Reading a nanobody interface through its mutations

The starting design is a 118-residue nanobody set against a largely helical target, an archaeal 2-hydroxyacyl-CoA dehydratase or possibly one domain of it.

Target sequence: MAERLLPSDDPVAEQVLEWTIQRDSQDVRQLMRWLERSDGRKDRMTLLARANDLIEEIHHAMRRLDELR

Starting design: ELQLVESGGGLVQAGGSLTVSCAASGRTIGIYAMGWSRQAPGKERELVAVILLSGSTVYADTVKGRFTISRDNAKNTLYLQMNSLKPEDTAMYYCAAFDFGEEVKVYWGQGTQVTVSG

The two are predicted to dock like this:
């Protein structure tokens, strides 16, 4: 059986979730820097939409990490 | 059910290069975060590289700049390109898929041995 019954028995999965939070946070930071320098409405909306997607991924990763602990 | 089979391991000289592959079957791999872990004798399993759901890649500090993870969704296959190999990279390399749905599931392959002689 490949499934886990106890979430804390797989520290690799916890590490992937932590890496997700860290990398997505770095990417949001970079998107905000580009947003500050952009001057086109279409470009600004595109950068903001991508940042929102990454923030939602951070929330999802945090919820999964909380459930493992 | 998702099954993962690694291949491409072997003996390589220090400073050399090697690519290991992970063929997936049963399900497509595009919905998973995918990664490589390794375990040397007497040591704990170590995550070395991952492709996140976002498509971004993350590497352990010990392999940054030397290893490259990639994925070919059409072939349902994950790769790890290893360059500038060191004897310390000697380990069994395991492919993993991370399903972060309603419950966390990890699917592991059986591993492929990489031995770096020096």
């Amino acid at each position: 059986m490949a499934e886990r019954l106890l979430p804390s028995d797989d520290p690799v999965a916890e590490q992937v979730l932590e890496w997700t939070i860290q990398r997505d946070s770095q990417d949001v930071r970079q998107l905000m820097r580009w947003l500050e320098r952009s001057d086109g409405r279409k470009d600004r909306m595109t950068l903001l939409a991508r940042a929102n997607d990454l923030i939602e991924e951070i929330h999802h990763a945090m919820r999964r990490l909380d459930e493992l602990r | 059910e998702l099954q993962l089979v690694e291949s491409g391991g072997g003996l390589v000289q220090a400073g050399g290069s090697l690519t290991v592959s992970c063929a997936a079957s049963g399900r497509t791999i595009g919905i998973y975060a995918m990664g490589w872990s390794r375990q040397a004798p007497g040591k704990e399993r170590e995550l070395v590289a991952v492709i996140l759901l976002s498509g971004s890649t993350v590497y352990a500090d010990t392999v940054k700049g030397r290893f490259t993870i990639s994925r070919d969704n059409a072939k349902n296959t994950l790769y790890l390109q290893m360059n500038s190999l060191k004897p310390e990279d000697t380990a069994m390399y395991y492919c993993a898929a991370f399903d972060f749905g309603e419950e966390v599931k990890v699917y592991w392959g059986q591993g492929t041995q990489v031995t770096v002689s020096g």

Numbering runs sequentially along each chain and follows no antibody scheme. All structures and outcomes here come from computation, and none has been measured.

The binder's CDR2 loop lies along a target helix, with Val50, Leu52 and Val58 covering the target's Val16, Trp19, Thr20 and Arg23. In CDR3, Phe98 rests on the target's Val12, Ala13 and Val16, while Phe100 reaches from that helix to the target's His60 and Arg64. Framework residues Leu47 and Trp108 extend the nonpolar contact.

Could you tell me whether the L53S/V58G/F98L variant loses or gains affinity relative to the starting design?

Prediction: It loses affinity. No reliable bound arrangement emerges. All three binder side chains shrink, including Val58, which lay against the target's Trp19 and Arg23, and Phe98; Leu53 had no consistent contact. Lost packing is a plausible cause, but no single mutation can be blamed. The starting design remains the parent, meaning the best design so far, from which the next variant is made.

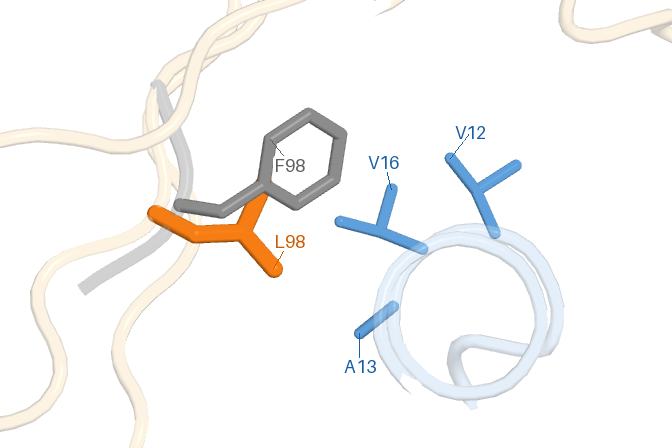
F98L beside target Val12, Ala13 and Val16, with the variant laid onto the parent's pose, the old side chain gray, the new one orange and target residues blue. The close-ups each come from a single predicted structure, whose polar contacts are dashed; only those that persist from model to model count as bonds in the text.

Consider V58N. Does it raise, lower or preserve binding to the target?

Prediction: It lowers binding. Asparagine is close to valine in size but polar, and the variant finds no dependable pose. The ring of the target's Trp19 and the hydrocarbon stem of its Arg23 probably suit a nonpolar partner better than an amide that must shed water.

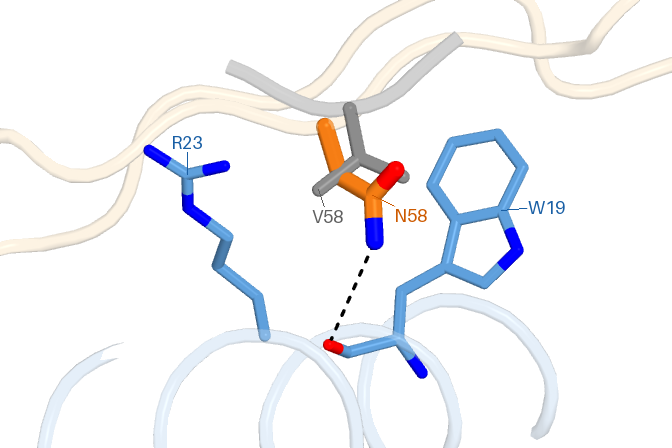
V58N with target Trp19 and Arg23.

Should F100Y be avoided?

Prediction: Not necessarily; binding is about the same. Tyrosine preserves the ring's packing against the target's Val16, Leu17 and Arg64 and the backbone hydrogen bond to its His60. It adds hydrogen bonds to the target's Ala13 backbone and Arg64, and binder Val104 now meets target Leu5. The cost of burying a hydroxyl may cancel these additions. The parent keeps Phe100.

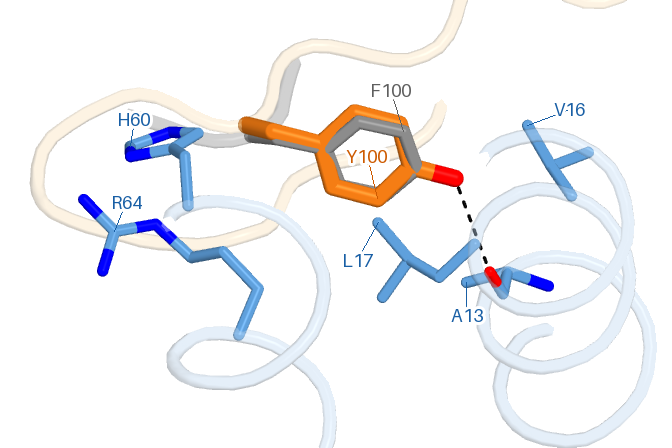
F100Y among target Ala13, Val16, Leu17, His60 and Arg64.

Does the E103I variant gain or lose affinity for the target?

Prediction: Neither; affinity is essentially unchanged. The binder's Glu103 sits near the target's Glu3, another negative charge. Isoleucine removes that pairing but makes no lasting contact of its own. Any repulsion is probably mild, perhaps because water screens it, and the mutation is not kept.

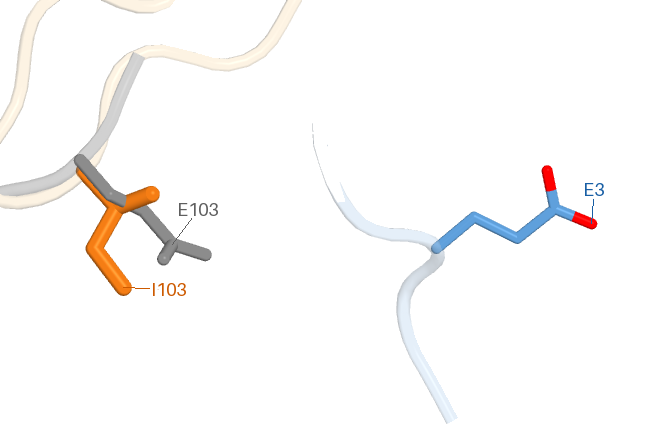
E103I near target Glu3.

Should G101S be considered a gain-of-binding variant?

Prediction: Yes, it gains binding. In CDR3, the Gly101 backbone donates or accepts a hydrogen bond with the target's Arg64, whereas serine only grazes that residue and target His60. The backbone of neighbouring binder Phe100 now bonds to Arg64 instead. Serine is less flexible than glycine, so it may steady a useful loop shape. This variant becomes the parent.

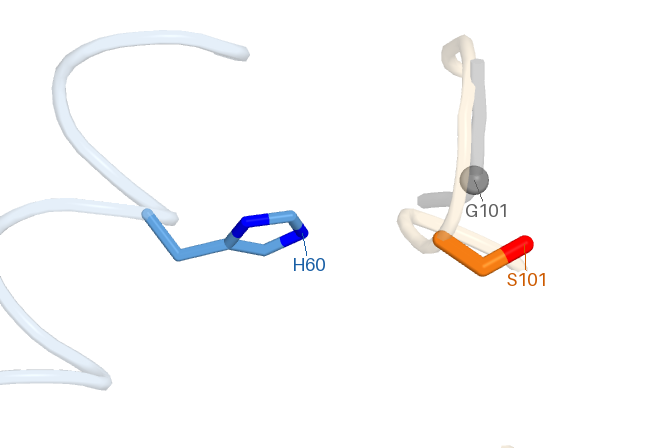
G101S beside target His60.

Suppose you are deciding whether to order G30S/I31D/E103G. Is it expected to bind better or worse than the parent?

Prediction: Better; binding improves. The parent's Glu103 only brushes the target's Arg64 and Glu67. Glycine forms a backbone hydrogen bond to that arginine, and binder Ser101 gains one too. Positions 30 and 31, in CDR1, have no consistent target contact before or after. The new bonds are a tempting explanation, but this variant cannot separate the mutations. All three pass into the new parent.

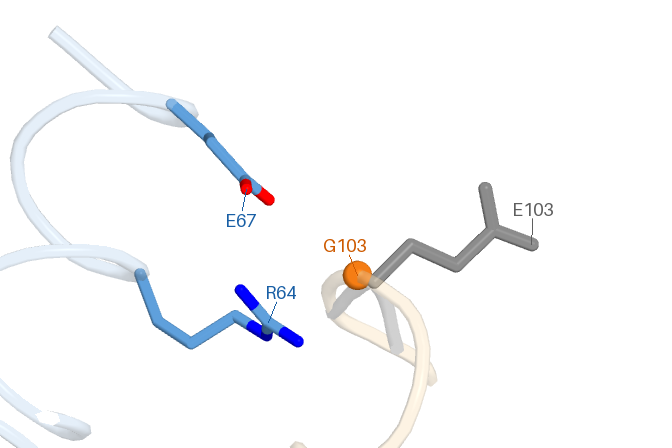
E103G with target Arg64 and Glu67.

Would you say that L53S/F98L/S101G loses or gains affinity relative to the parent?

Prediction: It loses affinity. Binder position 53 still skims the target's Glu57, and Leu98 meets the same target residues as phenylalanine did. Returning to Gly101 removes that position's backbone bond to target Arg64. Undoing an earlier gain may explain the drop, though the smaller leucine could also fill its site less well.

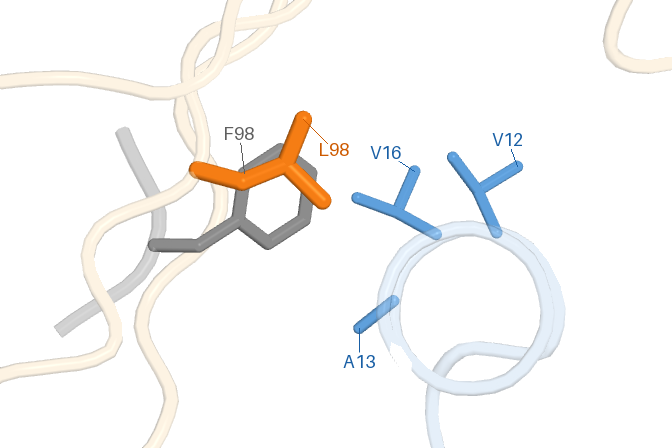
F98L against target Val12, Ala13 and Val16.

Take V58Y. Does it raise, lower or preserve binding?

Prediction: It lowers binding sharply. Valine fits against the target's Trp19 and Arg23, but with tyrosine the binder has no convincing placement. The large ring probably lacks room. Together with the asparagine result, this suggests that binder position 58 needs a side chain that is both compact and nonpolar.

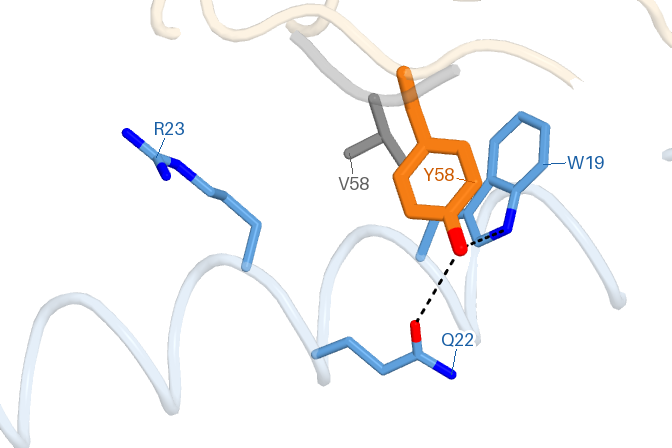
V58Y with target Trp19, Gln22 and Arg23.

Should F100Y be avoided in the present parent, with its altered CDR3?

Prediction: Not necessarily; it is neutral for binding here too. Tyrosine again bonds to the backbone of the target's Ala13 and leans on its Arg64, while retaining the contacts phenylalanine makes. An extra hydrogen bond need not be a net gain, since both partners could otherwise bond to water. Phe100 stays.

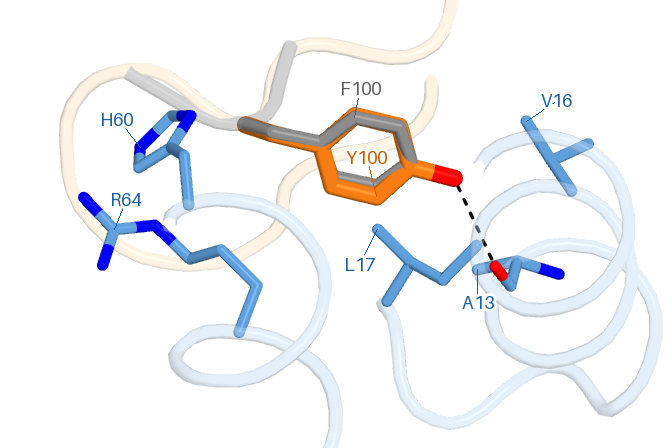
F100Y in the present parent, with target Ala13, Val16, Leu17, His60 and Arg64.

Tell me, does V106D gain or lose affinity for the target?

Prediction: It loses affinity. Val106, in CDR3, lightly touches the target's Arg4 and Ala13. Aspartate forms a salt bridge with target Arg37, but with the binder in a different pose. A charge may be unwelcome beside the original nonpolar patch, and the salt bridge apparently does not make up for the rearrangement.

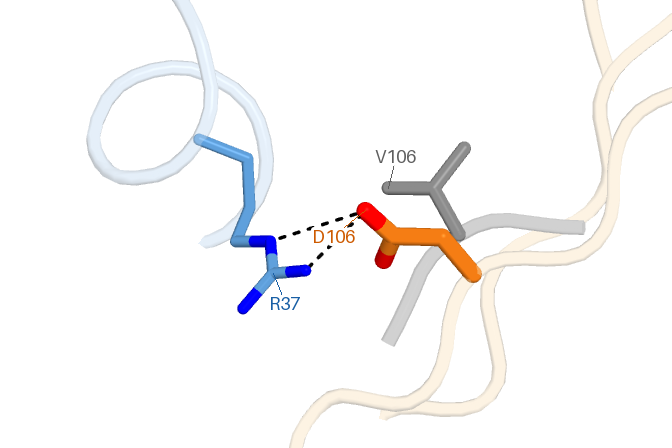
V106D and target Arg37, with the parent laid onto the variant's pose.

Does G103E count as a gain-of-binding variant?

Prediction: No, binding is about level. Restoring the binder's glutamate trades the backbone bond to target Arg64 for glancing contact with that residue and target Glu67, at no evident cost. The earlier gain from G30S/I31D/E103G may therefore owe more to the CDR1 pair, although their contacts do not explain how. The parent retains Gly103.

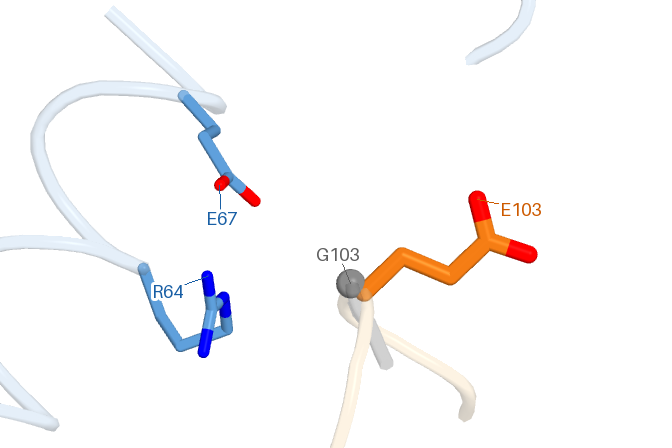
G103E beside target Arg64 and Glu67.

You are weighing an order for S56M/F98L/S101I. Should you expect it to bind better or worse than the parent?

Prediction: Far worse; binding drops steeply. In CDR2, Met56 still lies against the target's Arg23 but loses serine's hydrogen bond to target Asp27. In CDR3, Ile101 gives up the backbone bond to target Arg64, while Leu98 keeps phenylalanine's partners. The pose shifts, parting binder Leu47 from target Val16 and binder Val58 from target Arg23. Bulky replacements for the serines may dislodge both loops, though each mutation's share is unknown.

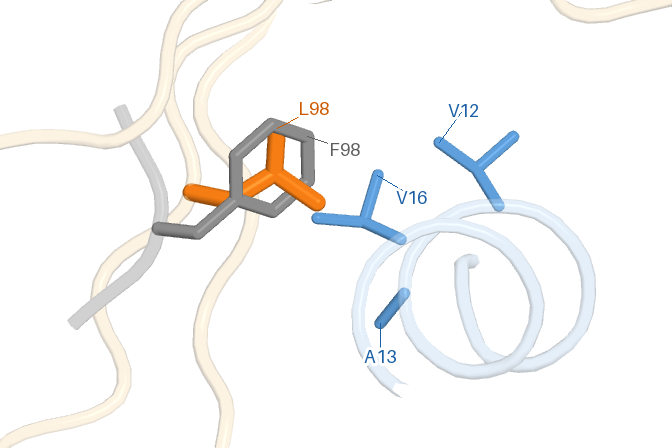
F98L with target Val12, Ala13 and Val16.

Can you tell whether V50W loses or gains affinity relative to the parent?

Prediction: It loses a great deal of affinity. The binder's Val50 nestles against the target's Val16 and Trp19, and tryptophan leaves no trustworthy pose. Both side chains are hydrophobic, so size is the likely problem: an indole ring in the middle of the interface could hold the surfaces apart.

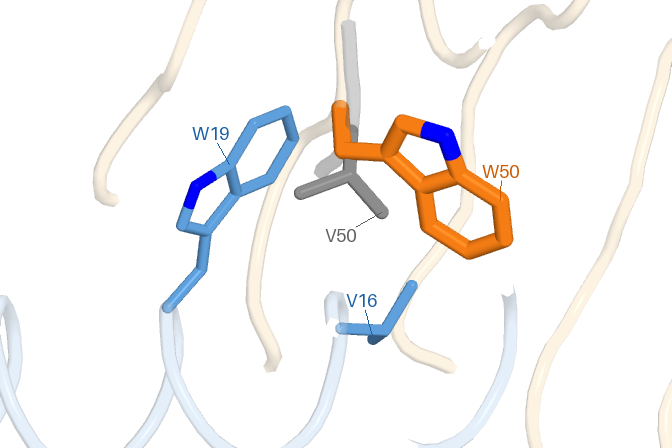
V50W beside target Val16 and Trp19.

Now consider S54G. Is binding raised, lowered or preserved?

Prediction: It is lowered. Ser54, in CDR2, makes a backbone hydrogen bond to the target's Arg50. Glycine holds no stable contact, and the bond from binder Ser56 to target Asp27 disappears as well. Because glycine has the same backbone bonding groups, the loss probably reflects a looser or reshaped loop.

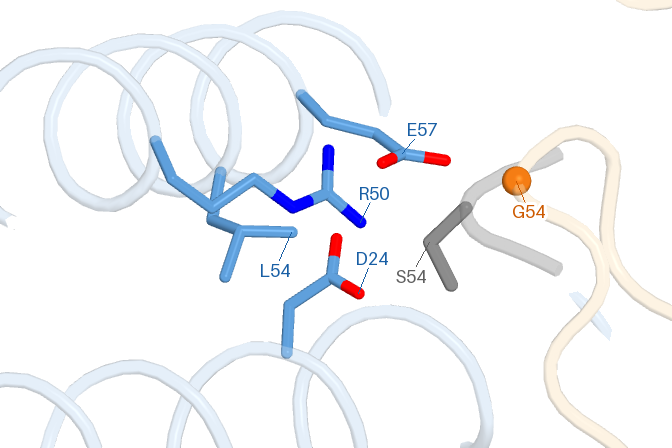
S54G with target Asp24, Arg50, Leu54 and Glu57.

Should A33T be avoided?

Prediction: No, it boosts binding. This CDR1 position only grazes the target's Val16, as either alanine or threonine, and binder Val50 actually loses its packing against that valine. The contacts do not account for the improvement. Thr33 is carried into the new parent.

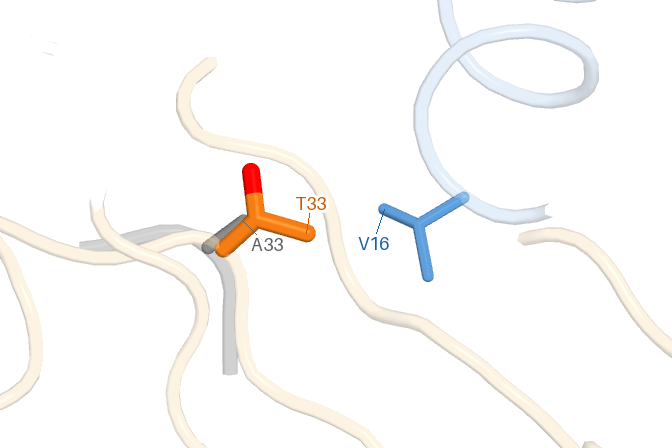
A33T near target Val16.

Does the L53K variant gain or lose affinity for the target?

Prediction: Neither; affinity stays about the same. A lysine in CDR2 could in principle pair with the target's Glu57, but like leucine it makes only marginal contact, and no salt bridge appears. The side chain probably stays mostly in water. Leu53 is retained.

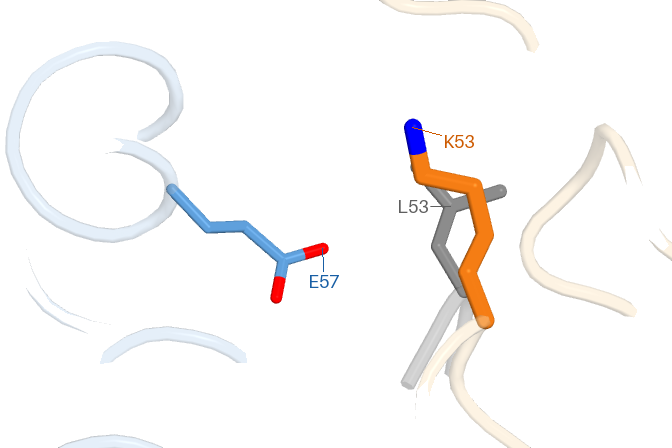
L53K beside target Glu57.

The best design overall carries G30S/I31D/A33T/G101S/E103G. It is predicted to bind far better than the starting design, with moderate confidence in the modelled interface.

Final design: ELQLVESGGGLVQAGGSLTVSCAASGRTISDYTMGWSRQAPGKERELVAVILLSGSTVYADTVKGRFTISRDNAKNTLYLQMNSLKPEDTAMYYCAAFDFSEGVKVYWGQGTQVTVSG

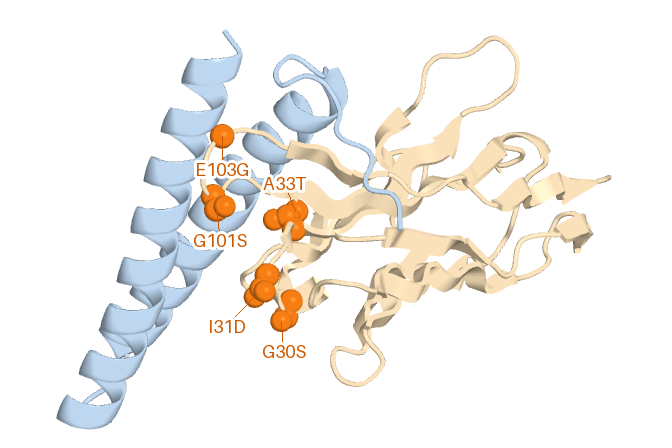
The whole final complex, with the target pale blue, the binder pale orange and side chains that differ from the start as orange spheres.

The predictions favor a binder that covers the target's helical face from Val12 to Arg23 with well-fitted nonpolar side chains. The binder's Leu47, Val50, Leu52, Val58, Phe98, Phe100 and Trp108 supply that surface. Compact valines suit binder positions 50 and 58, beside the target's Trp19. Binder position 100 accepts phenylalanine or tyrosine, and phenylalanine is the safer choice at 98, though leucine is never tested there alone.

Around this core, the predictions favor small residues and backbone hydrogen bonds. In CDR2, that means keeping Ser54, the bond from Ser56 to target Asp27 and the bond from the Thr57 backbone to target Arg23. In CDR3, it means serine at 101, within a stretch of backbone that engages the target's His60 and Arg64. In CDR1, Thr33 and probably the Ser30 and Asp31 pair help for reasons that remain unclear, while binder positions 53 and 103 tolerate quite different side chains. The changes to avoid, by these predictions, are large rings at binder positions 50 or 58, a polar amide at 58, glycine at 54, a negative charge at 106 and, less certainly, bulky replacements for the serines at 56 and 101.